Mutating a nanobody against a helix-turn-helix protein

The target was the HTH cro/C1-type domain-containing protein from a Phycisphaerales bacterium.

Target sequence: MTVSEQLRKAIEDCGLSRFELAKRSGVAESVLSRFVVSGRELRSGNLDQLCKTLGLRLAPAKPAKRGKGQ

Starting nanobody, numbered sequentially rather than by an antibody scheme: QVKLQQSGGGLVQPGGSLRLSCAASESISNYIVYGWYRQAPGNQRELVATILGDGNTYYADSVKGRFTISRDNAKNTVYLQMNNLEPGDTAVYYCNLVRLSGTVTYGSYWGQGTQVTVSS

Folding the sequences together gives this model.
């Protein structure tokens, strides 16, 4: 999953309404709606605030398994 | 599959207390949402409380100040402490745990439900 896809899932599944999430994150409800419903991009500042509120951070991807014997 | 086993419900008098438990079959330390919902007969399911990934909590206005959500990662268990119960708290309560790691698998898991009845 891409970072955007992961964030959309987290927004949808956190249990909070978009209004409440907007209040806690400081990201306007309309921005959240466009990101989740319309697939519009987020400015990096909004992404930072949402990830902070939802407890998400970037981590290195798991290395691909080497292609032998698996 | 993650299995969530709920316990701790029952019949209680108004003003009483109950503690609900939701024990997971695997570690819950890396989940992003830990939540409790309830559904009374004839109503839609509603969010009661949640712990978000940043560790902060949210409570529905109807339970704020009376209910406390917590978790014990060593026991893979989420709790809902319910104090000063009122007849309007009568419902089936469900835990919901959501896993979304950057590693593999989205998962939203629900407990089987536990009846809470508040009546004299």
């Amino acid at each position: 999953m891409t970072v955007s896809e992961q964030l959309r899932k987290a927004i949808e599944d956190c249990g909070l309404s978009r209004f409440e999430l907007a209040k806690r994150s400081g990201v306007a409800e309309s921005v959240l709606s466009r990101f989740v419903v319309s697939g519009r991009e987020l400015r990096s500042g909004n992404l930072d605030q949402l990830c902070k509120t939802l407890g998400l951070r970037l981590a290195p991807a798991k290395p691909a398994k080497r292609g032998k014997g698996q | 599959q993650v299995k969530l086993q709920q316990s701790g419900g029952g019949l209680v008098q108004p003003g009483g207390s109950l503690r609900l438990s939701c024990a997971a079959s695997e570690s819950i330390s890396n989940y992003i949402v830990y939540g409790w919902y309830r559904q009374a007969p004839g109503n839609q399911r509603e969010l009661v409380a949640t712990i978000l990934g940043d560790g902060n909590t949210y409570y529905a206005d109807s339970v704020k100040g009376r209910f406390t959500i917590s978790r014990d990662n060593a026991k893979n268990t989420v709790y809902l402490q319910m104090n000063n119960l009122e007849p309007g708290d009568t419902a089936v309560y469900y835990c919901n745990l959501v896993r979304l790691s950057g590693t593999v698998t989205y998962g939203s898991y629900w407990g089987q439900g536990t009846q809470v009845t508040v009546s004299s």

All structures and outcomes described here were computed rather than measured, and real binding may differ.

The first trial put glycine in place of Asp54, in the binder's CDR2, where the aspartate had rested against the target's Thr53. The variant's predicted affinity rose above that of the starting design. Gly54 formed a backbone-to-backbone hydrogen bond with Thr53. Elsewhere, the binder's Leu47 and Thr50 settled against target Leu16 and its Asn56 against target Arg24, although its Val98 eased away from target Asp13. Glycine has no side chain and can adopt unusual backbone angles, which probably let the loop lie closer to the target. The mutation was kept.

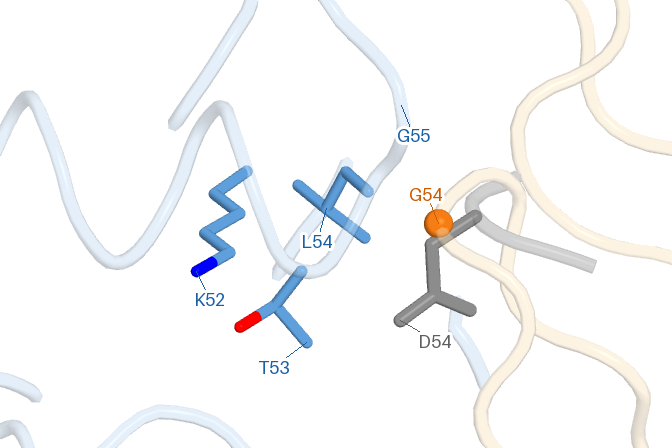
Glycine in place of Asp54 near target Thr53 and Leu54, with the old side chain in gray, the new residue in orange and the target in blue. Only one of the repeated predictions is pictured each time, with dashes for its possible hydrogen bonds; the text follows the consensus of the predictions, so the two can differ.

The second trial put leucine in place of Tyr106 in CDR3. The tyrosine lay against Lys9 and Asp13 on a target helix and made a hydrogen bond to Asp13. In the computational screen, the mutation was predicted to weaken binding greatly relative to the best design so far. The complex could no longer be modelled with confidence. Leucine is shorter and has neither a flat ring nor a hydroxyl, so it plausibly could not replace either interaction. Tyr106 stayed.

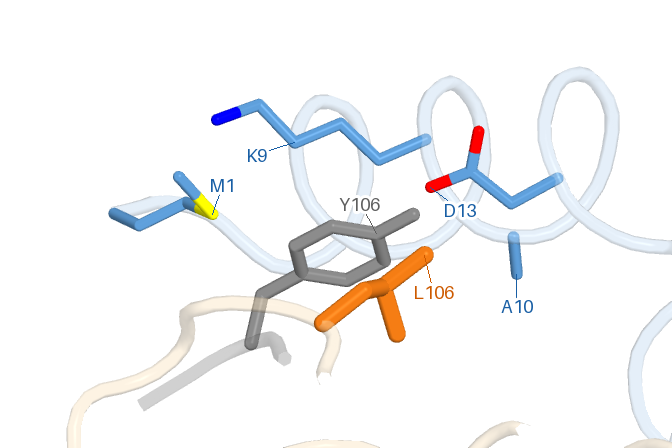
Leucine in place of Tyr106, with target Lys9, Ala10 and Asp13.

The third trial placed glutamate at the binder's Leu52, a CDR2 residue that lightly touched target Cys14, Leu16, Leu21, Arg24, Thr53 and Leu54. The prediction flagged a large loss of affinity, and no reliable binding arrangement emerged. Although Arg24 offered a positive charge, these surroundings were mostly nonpolar, and taking a carboxylate out of water there probably cost more than it returned. The mutation was dropped.

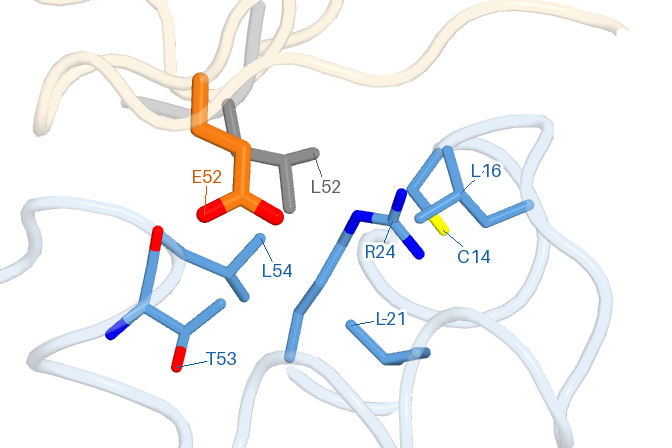
Glutamate in place of Leu52, laid onto the earlier design's pose, among target Leu16, Leu21, Arg24 and Leu54.

The fourth trial used aspartate in place of the same Leu52, amid the same light contacts. With this mutation, binding was expected to be far poorer than for the best design so far. The binder's placement was again uncertain. Aspartate is close to leucine in size and branching, which suggested that fitting the space was not enough and that the side chain also had to be nonpolar. Leucine was retained.

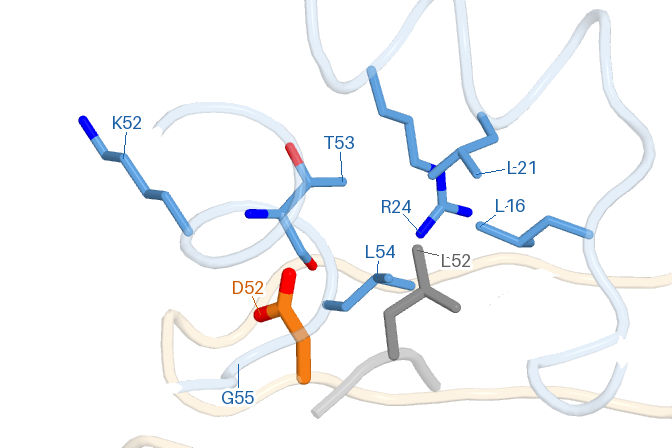
Aspartate in place of Leu52, with target Leu16, Leu21, Arg24 and Leu54.

The fifth trial combined leucine in place of Gly53 in CDR2 with aspartate in place of Ser108 in CDR3. The glycine had brushed target Thr53, Leu54 and Gly55, and the serine had brushed target Asp13. Modelled binding came out much weaker, with no dependable structure for the complex. Leucine might have crowded the tight approach of CDR2, and the new aspartate might have repelled Asp13, but the two effects could not be separated. Neither mutation was kept.

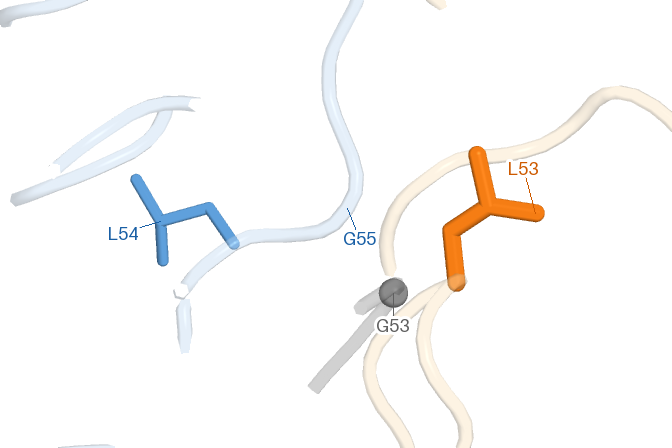
Leucine in place of Gly53, beside target Leu54 and Gly55.

The sixth trial paired leucine in place of Thr57 in CDR2 with methionine in place of Thr103 in CDR3. Thr57 had hydrogen bonded through its backbone to target Arg24, while Thr103 lay against target Lys62. When both were introduced, the predicted complex was about as tight as before. Leu57 preserved the bond to Arg24, understandably, since it did not involve the side chain. Met103 traded Lys62 for target Val3 and Leu56, and its backbone bonded to target Gln6. These new contacts brought no net advantage, so both threonines stayed.

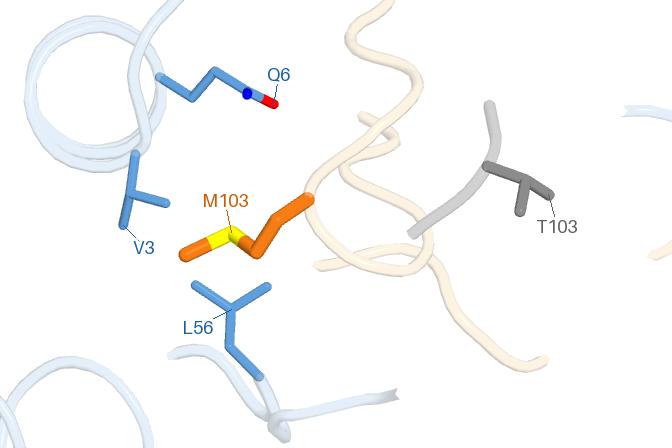
Methionine in place of Thr103, with the old binder laid onto the new pose, near target Val3, Gln6 and Leu56.

The seventh trial put tyrosine in place of the binder's Leu52, which sat loosely among target residues including Leu16, Leu21 and Leu54. The variant's predicted affinity sank far below that of the best design so far, and its position on the target was unresolved. A large, rigid ring with a polar tip was probably more than this hollow could hold. Together with the acidic variants, this pointed to a site that was selective for both size and polarity. The tyrosine was discarded.

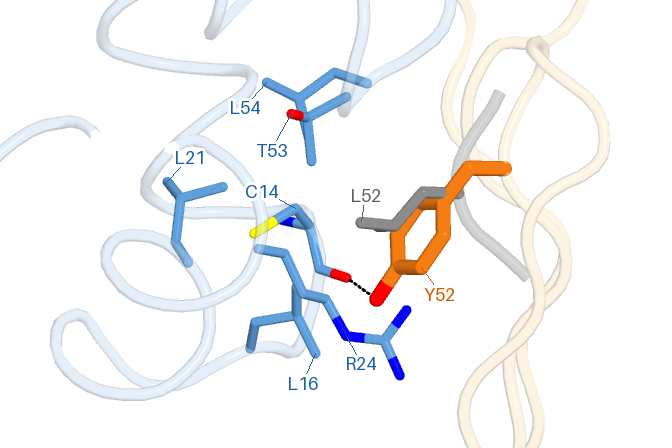
Tyrosine in place of Leu52, among target Cys14, Leu16, Leu21 and Arg24.

The eighth trial introduced tryptophan in place of Tyr106 and leucine in place of Ser108. In the binder's CDR3, the tyrosine had covered target Lys9 and bonded to target Asp13, which the serine only grazed. The screen predicted that the pair would weaken binding severely, and it gave no trustworthy complex. Tryptophan is aromatic but bulkier than tyrosine and lacks its hydroxyl, while leucine put a greasy group near a charge. Either could have been responsible, and both were set aside.

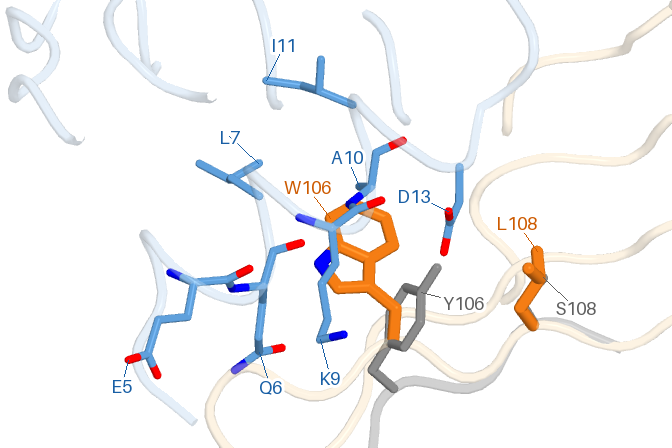
Tryptophan in place of Tyr106 and leucine in place of Ser108, laid onto the earlier design's pose, with target Lys9, Ala10 and Asp13.

The ninth trial put glutamate alone in place of Tyr106, the binder's partner for target Lys9 and Asp13. This was flagged as a probable large loss of affinity. No convincing bound structure was found. Glutamate could in principle pair with Lys9, but it would also face the negative Asp13, with no hydrogen to donate. Like leucine, it lacked the combination of ring and hydroxyl that seemed to suit this helix. Tyr106 remained.

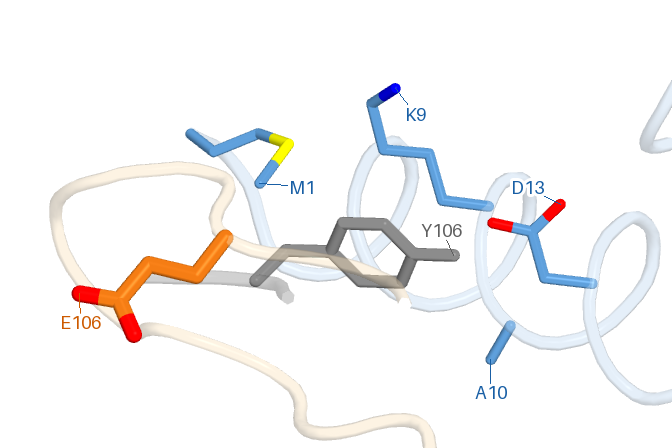
Glutamate in place of Tyr106, laid onto the earlier design's pose, near target Lys9 and Asp13.

The tenth trial put isoleucine in place of Val98, a CDR3 residue that only just reached target Asp13. With this mutation, binding was likely to be better than for the best design so far, according to the prediction. Ile98 now pressed against Asp13, and the binder's Tyr106 gained contact with target Ala10 as its Ile32 lost it. Isoleucine keeps valine's branched, nonpolar character and adds one carbon, which probably closed a small gap. The mutation was carried forward alongside Gly54.

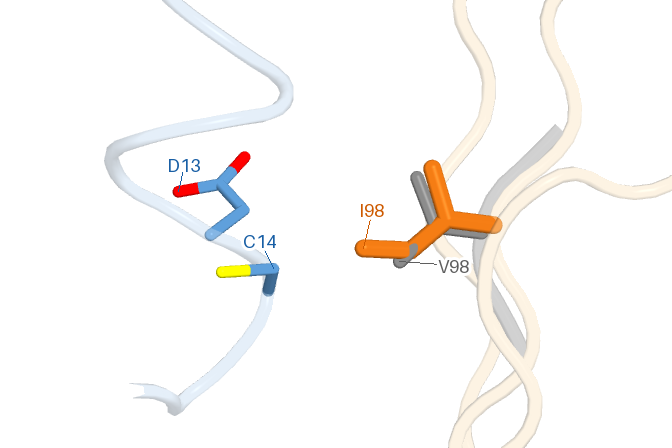
Isoleucine in place of Val98, beside target Asp13 and Cys14.

The eleventh trial combined lysine in place of Asn56 in CDR2 with glutamate in place of Thr105 in CDR3. The asparagine had leaned on target Arg24, and the threonine had skimmed target Gln6. Computed binding came out stronger than for the best design so far. Lys56 still lay along Arg24 and added a hydrogen bond to its backbone, and the binder's Leu52 also closed onto Arg24. Glu105 remained at the fringe of Gln6. Lysine's long reach to a backbone oxygen offered a plausible explanation, but neither mutation was tested alone, so the gain belonged to the pair. Both were kept.

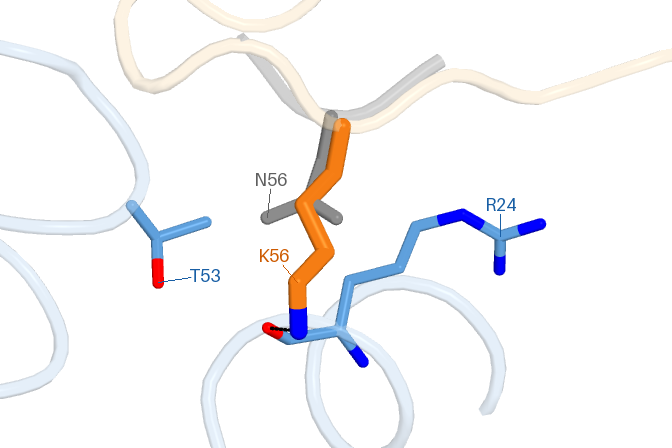
Lysine in place of Asn56, with target Arg24 and Thr53.

The twelfth trial put arginine in place of the binder's Ile98, which sat against target Asp13. When it was introduced, the predicted complex was much weaker. Arg98 still touched Asp13 but hydrogen bonded to its backbone rather than its acidic group. The binder's Ile32 regained target Ala10 and its Leu52 met target Leu16, while its Leu47 lost Leu16. The contacts did not readily explain so large a drop. Possibly a long, charged side chain was costly to confine where compact, nonpolar ones had fitted. Ile98 stayed.

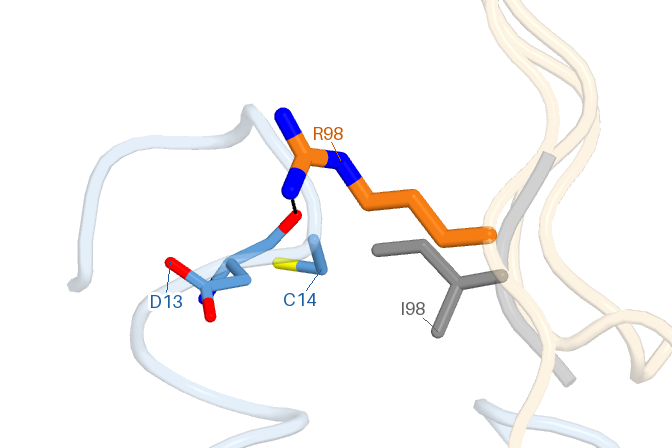
Arginine in place of Ile98, beside target Asp13 and Cys14.

The thirteenth trial put methionine in place of Tyr31, a CDR1 residue in only faint contact with target Leu54. The variant's computed affinity fell well below that of the best design so far. Met31 touched Leu54 just as faintly, and the binder's Val104 even gained a backbone hydrogen bond to target Gln6, so the contacts did not account for the loss. The tyrosine may have supported the binder's own loops, and it was retained.

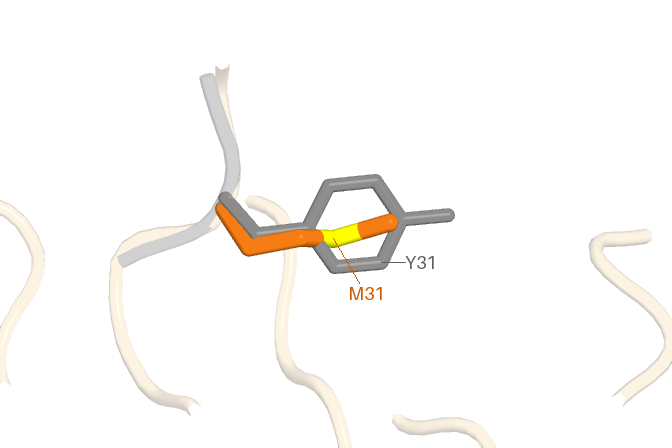
Methionine in place of Tyr31, with no target residue close enough to be drawn.

The fourteenth trial put alanine in place of Leu100 in CDR3, where the leucine lay against target Gln6 and Leu56. The screen predicted that binding would be essentially unchanged. Ala100 hardly reached either residue, but the backbone of the binder's Gly53 bonded to that of target Leu54, and the backbone of its Ser101 bonded to target Gln6. Its Tyr106 gained packing on target Met1 and lost packing on Asp13. These adjustments may have offset the missing bulk. With no gain, Leu100 stayed.

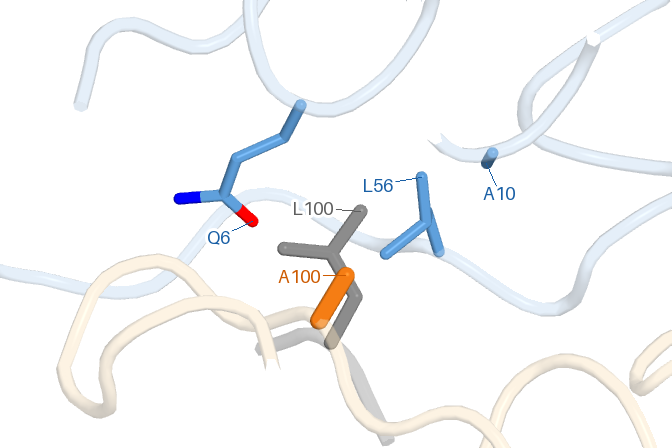
Alanine in place of Leu100, near target Gln6, Ala10 and Leu56.

The fifteenth trial made two CDR2 mutations, tyrosine in place of Lys56 and phenylalanine in place of Tyr58. The lysine had bonded to the backbone of target Arg24, and Tyr58 had spanned target Leu16, Glu20 and Arg24. The prediction flagged a steep loss of affinity. Tyr56 only grazed Arg24, and Phe58 kept just Leu16 and Glu20. The binder's Leu52 and Thr57 also lost their hold on Arg24, and its Leu47 left Leu16, although its Gly53 gained a backbone bond to target Leu54. The loosened grip on Arg24 was the likely cause, but it could not be assigned to one mutation. Both were rejected.

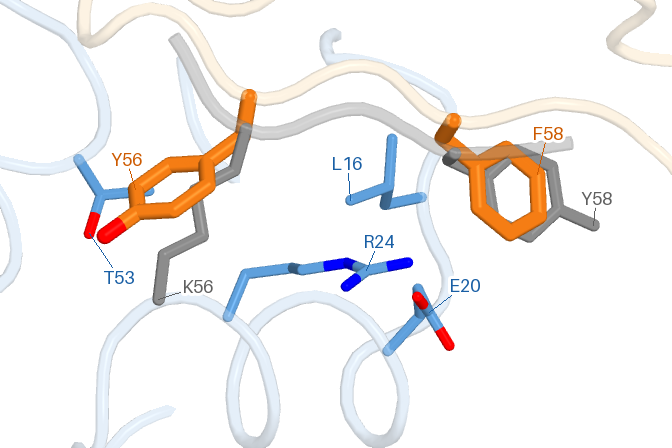
Tyrosine in place of Lys56 and phenylalanine in place of Tyr58, with target Leu16, Glu20 and Arg24.

The sixteenth trial put arginine in place of Ile32 in CDR1, which nestled against target Leu54 and Leu56. With this mutation, binding was expected to be far poorer, and the model could not place the binder with any certainty. Two leucines offer a charged group little compensation for lost water, so this patch probably needed a hydrophobic partner. Ile32 remained.

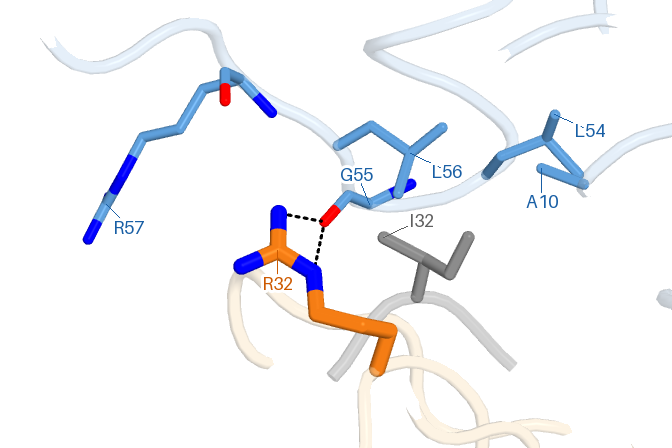
Arginine in place of Ile32, near target Ala10, Leu54, Leu56 and Arg57.

The seventeenth trial put glycine in place of the binder's Leu52, which by then rested on target Arg24 and Thr53. Predicted binding came out far weaker than for the best design so far, without a credible bound arrangement. Removing the side chain probably left a cavity and loosened the loop. Taken with the acidic and aromatic variants, this suggested that the site needed to be filled by a medium-sized nonpolar group. Leucine stayed.

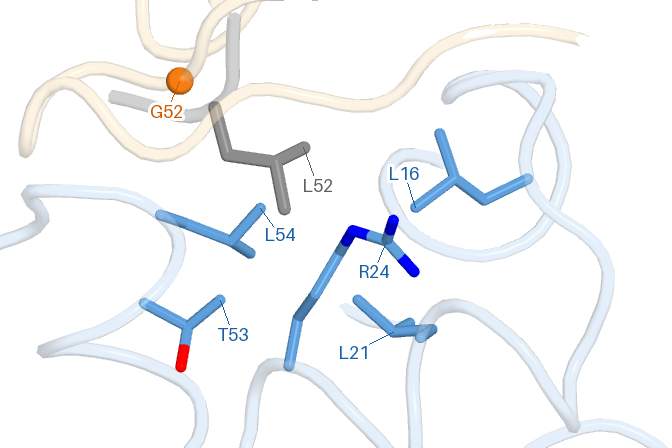
Glycine in place of Leu52, laid onto the earlier design's pose, with target Leu16, Arg24 and Thr53.

The eighteenth trial combined leucine in place of Gly53 with glycine in place of Tyr58, both in CDR2. Gly53 had lightly touched target Thr53, Leu54 and Gly55, while Tyr58 lay across target Leu16, Glu20 and Arg24. With both introduced, the complex was predicted to be much weaker and could not be modelled reliably. One mutation added bulk at a close approach and the other removed a broad contact surface, so either could have done the damage. Neither was kept.

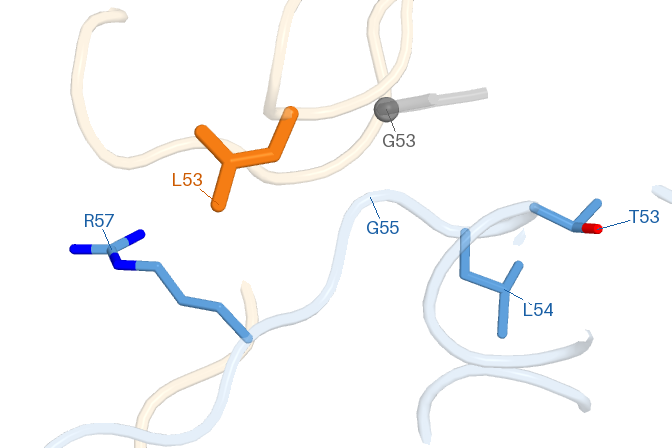
Leucine in place of Gly53, near target Thr53, Leu54 and Gly55.

The best design overall came from the eleventh trial and carried Gly54, Lys56, Ile98 and Glu105. Its interface was modelled with confidence, and it was predicted to bind far better than the starting nanobody.

Final sequence: QVKLQQSGGGLVQPGGSLRLSCAASESISNYIVYGWYRQAPGNQRELVATILGGGKTYYADSVKGRFTISRDNAKNTVYLQMNNLEPGDTAVYYCNLIRLSGTVEYGSYWGQGTQVTVSS

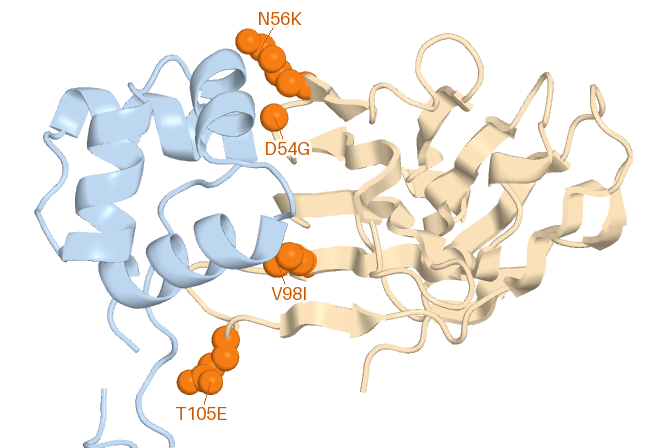
The whole final complex, with the target in pale blue, the binder in pale orange and the side chains that differ from the start as orange spheres.

For this target, the predictions favored a CDR2 that lay close to Thr53 and held Arg24 from several sides. In the binder, that meant glycine at 54, leucine at 52, a backbone hydrogen bond from 57, and Lys56 and Tyr58, though those two were changed only in pairs. The target's nonpolar surface was met by the binder's Ile32 on Leu54 and Leu56, its Val33 on Cys14, and its Leu47 and Thr50 on Leu16. Along the target helix bearing Lys9 and Asp13, the predictions favored tyrosine at binder position 106, for its ring and hydroxyl, and a compact, nonpolar isoleucine at 98. Position 100 tolerated alanine, and 57 and 103 tolerated a joint change.

The predictions argued against acidic, aromatic or absent side chains at binder position 52, arginine at 32 or 98, leucine or glutamate at 106, and methionine at 31. Leucine at 53 and changes at 108 also warranted caution, although they appeared only in combinations. Overall, the favored designs fitted closely and made backbone hydrogen bonds, while an opposite charge nearby on the target was not enough to justify a charged side chain.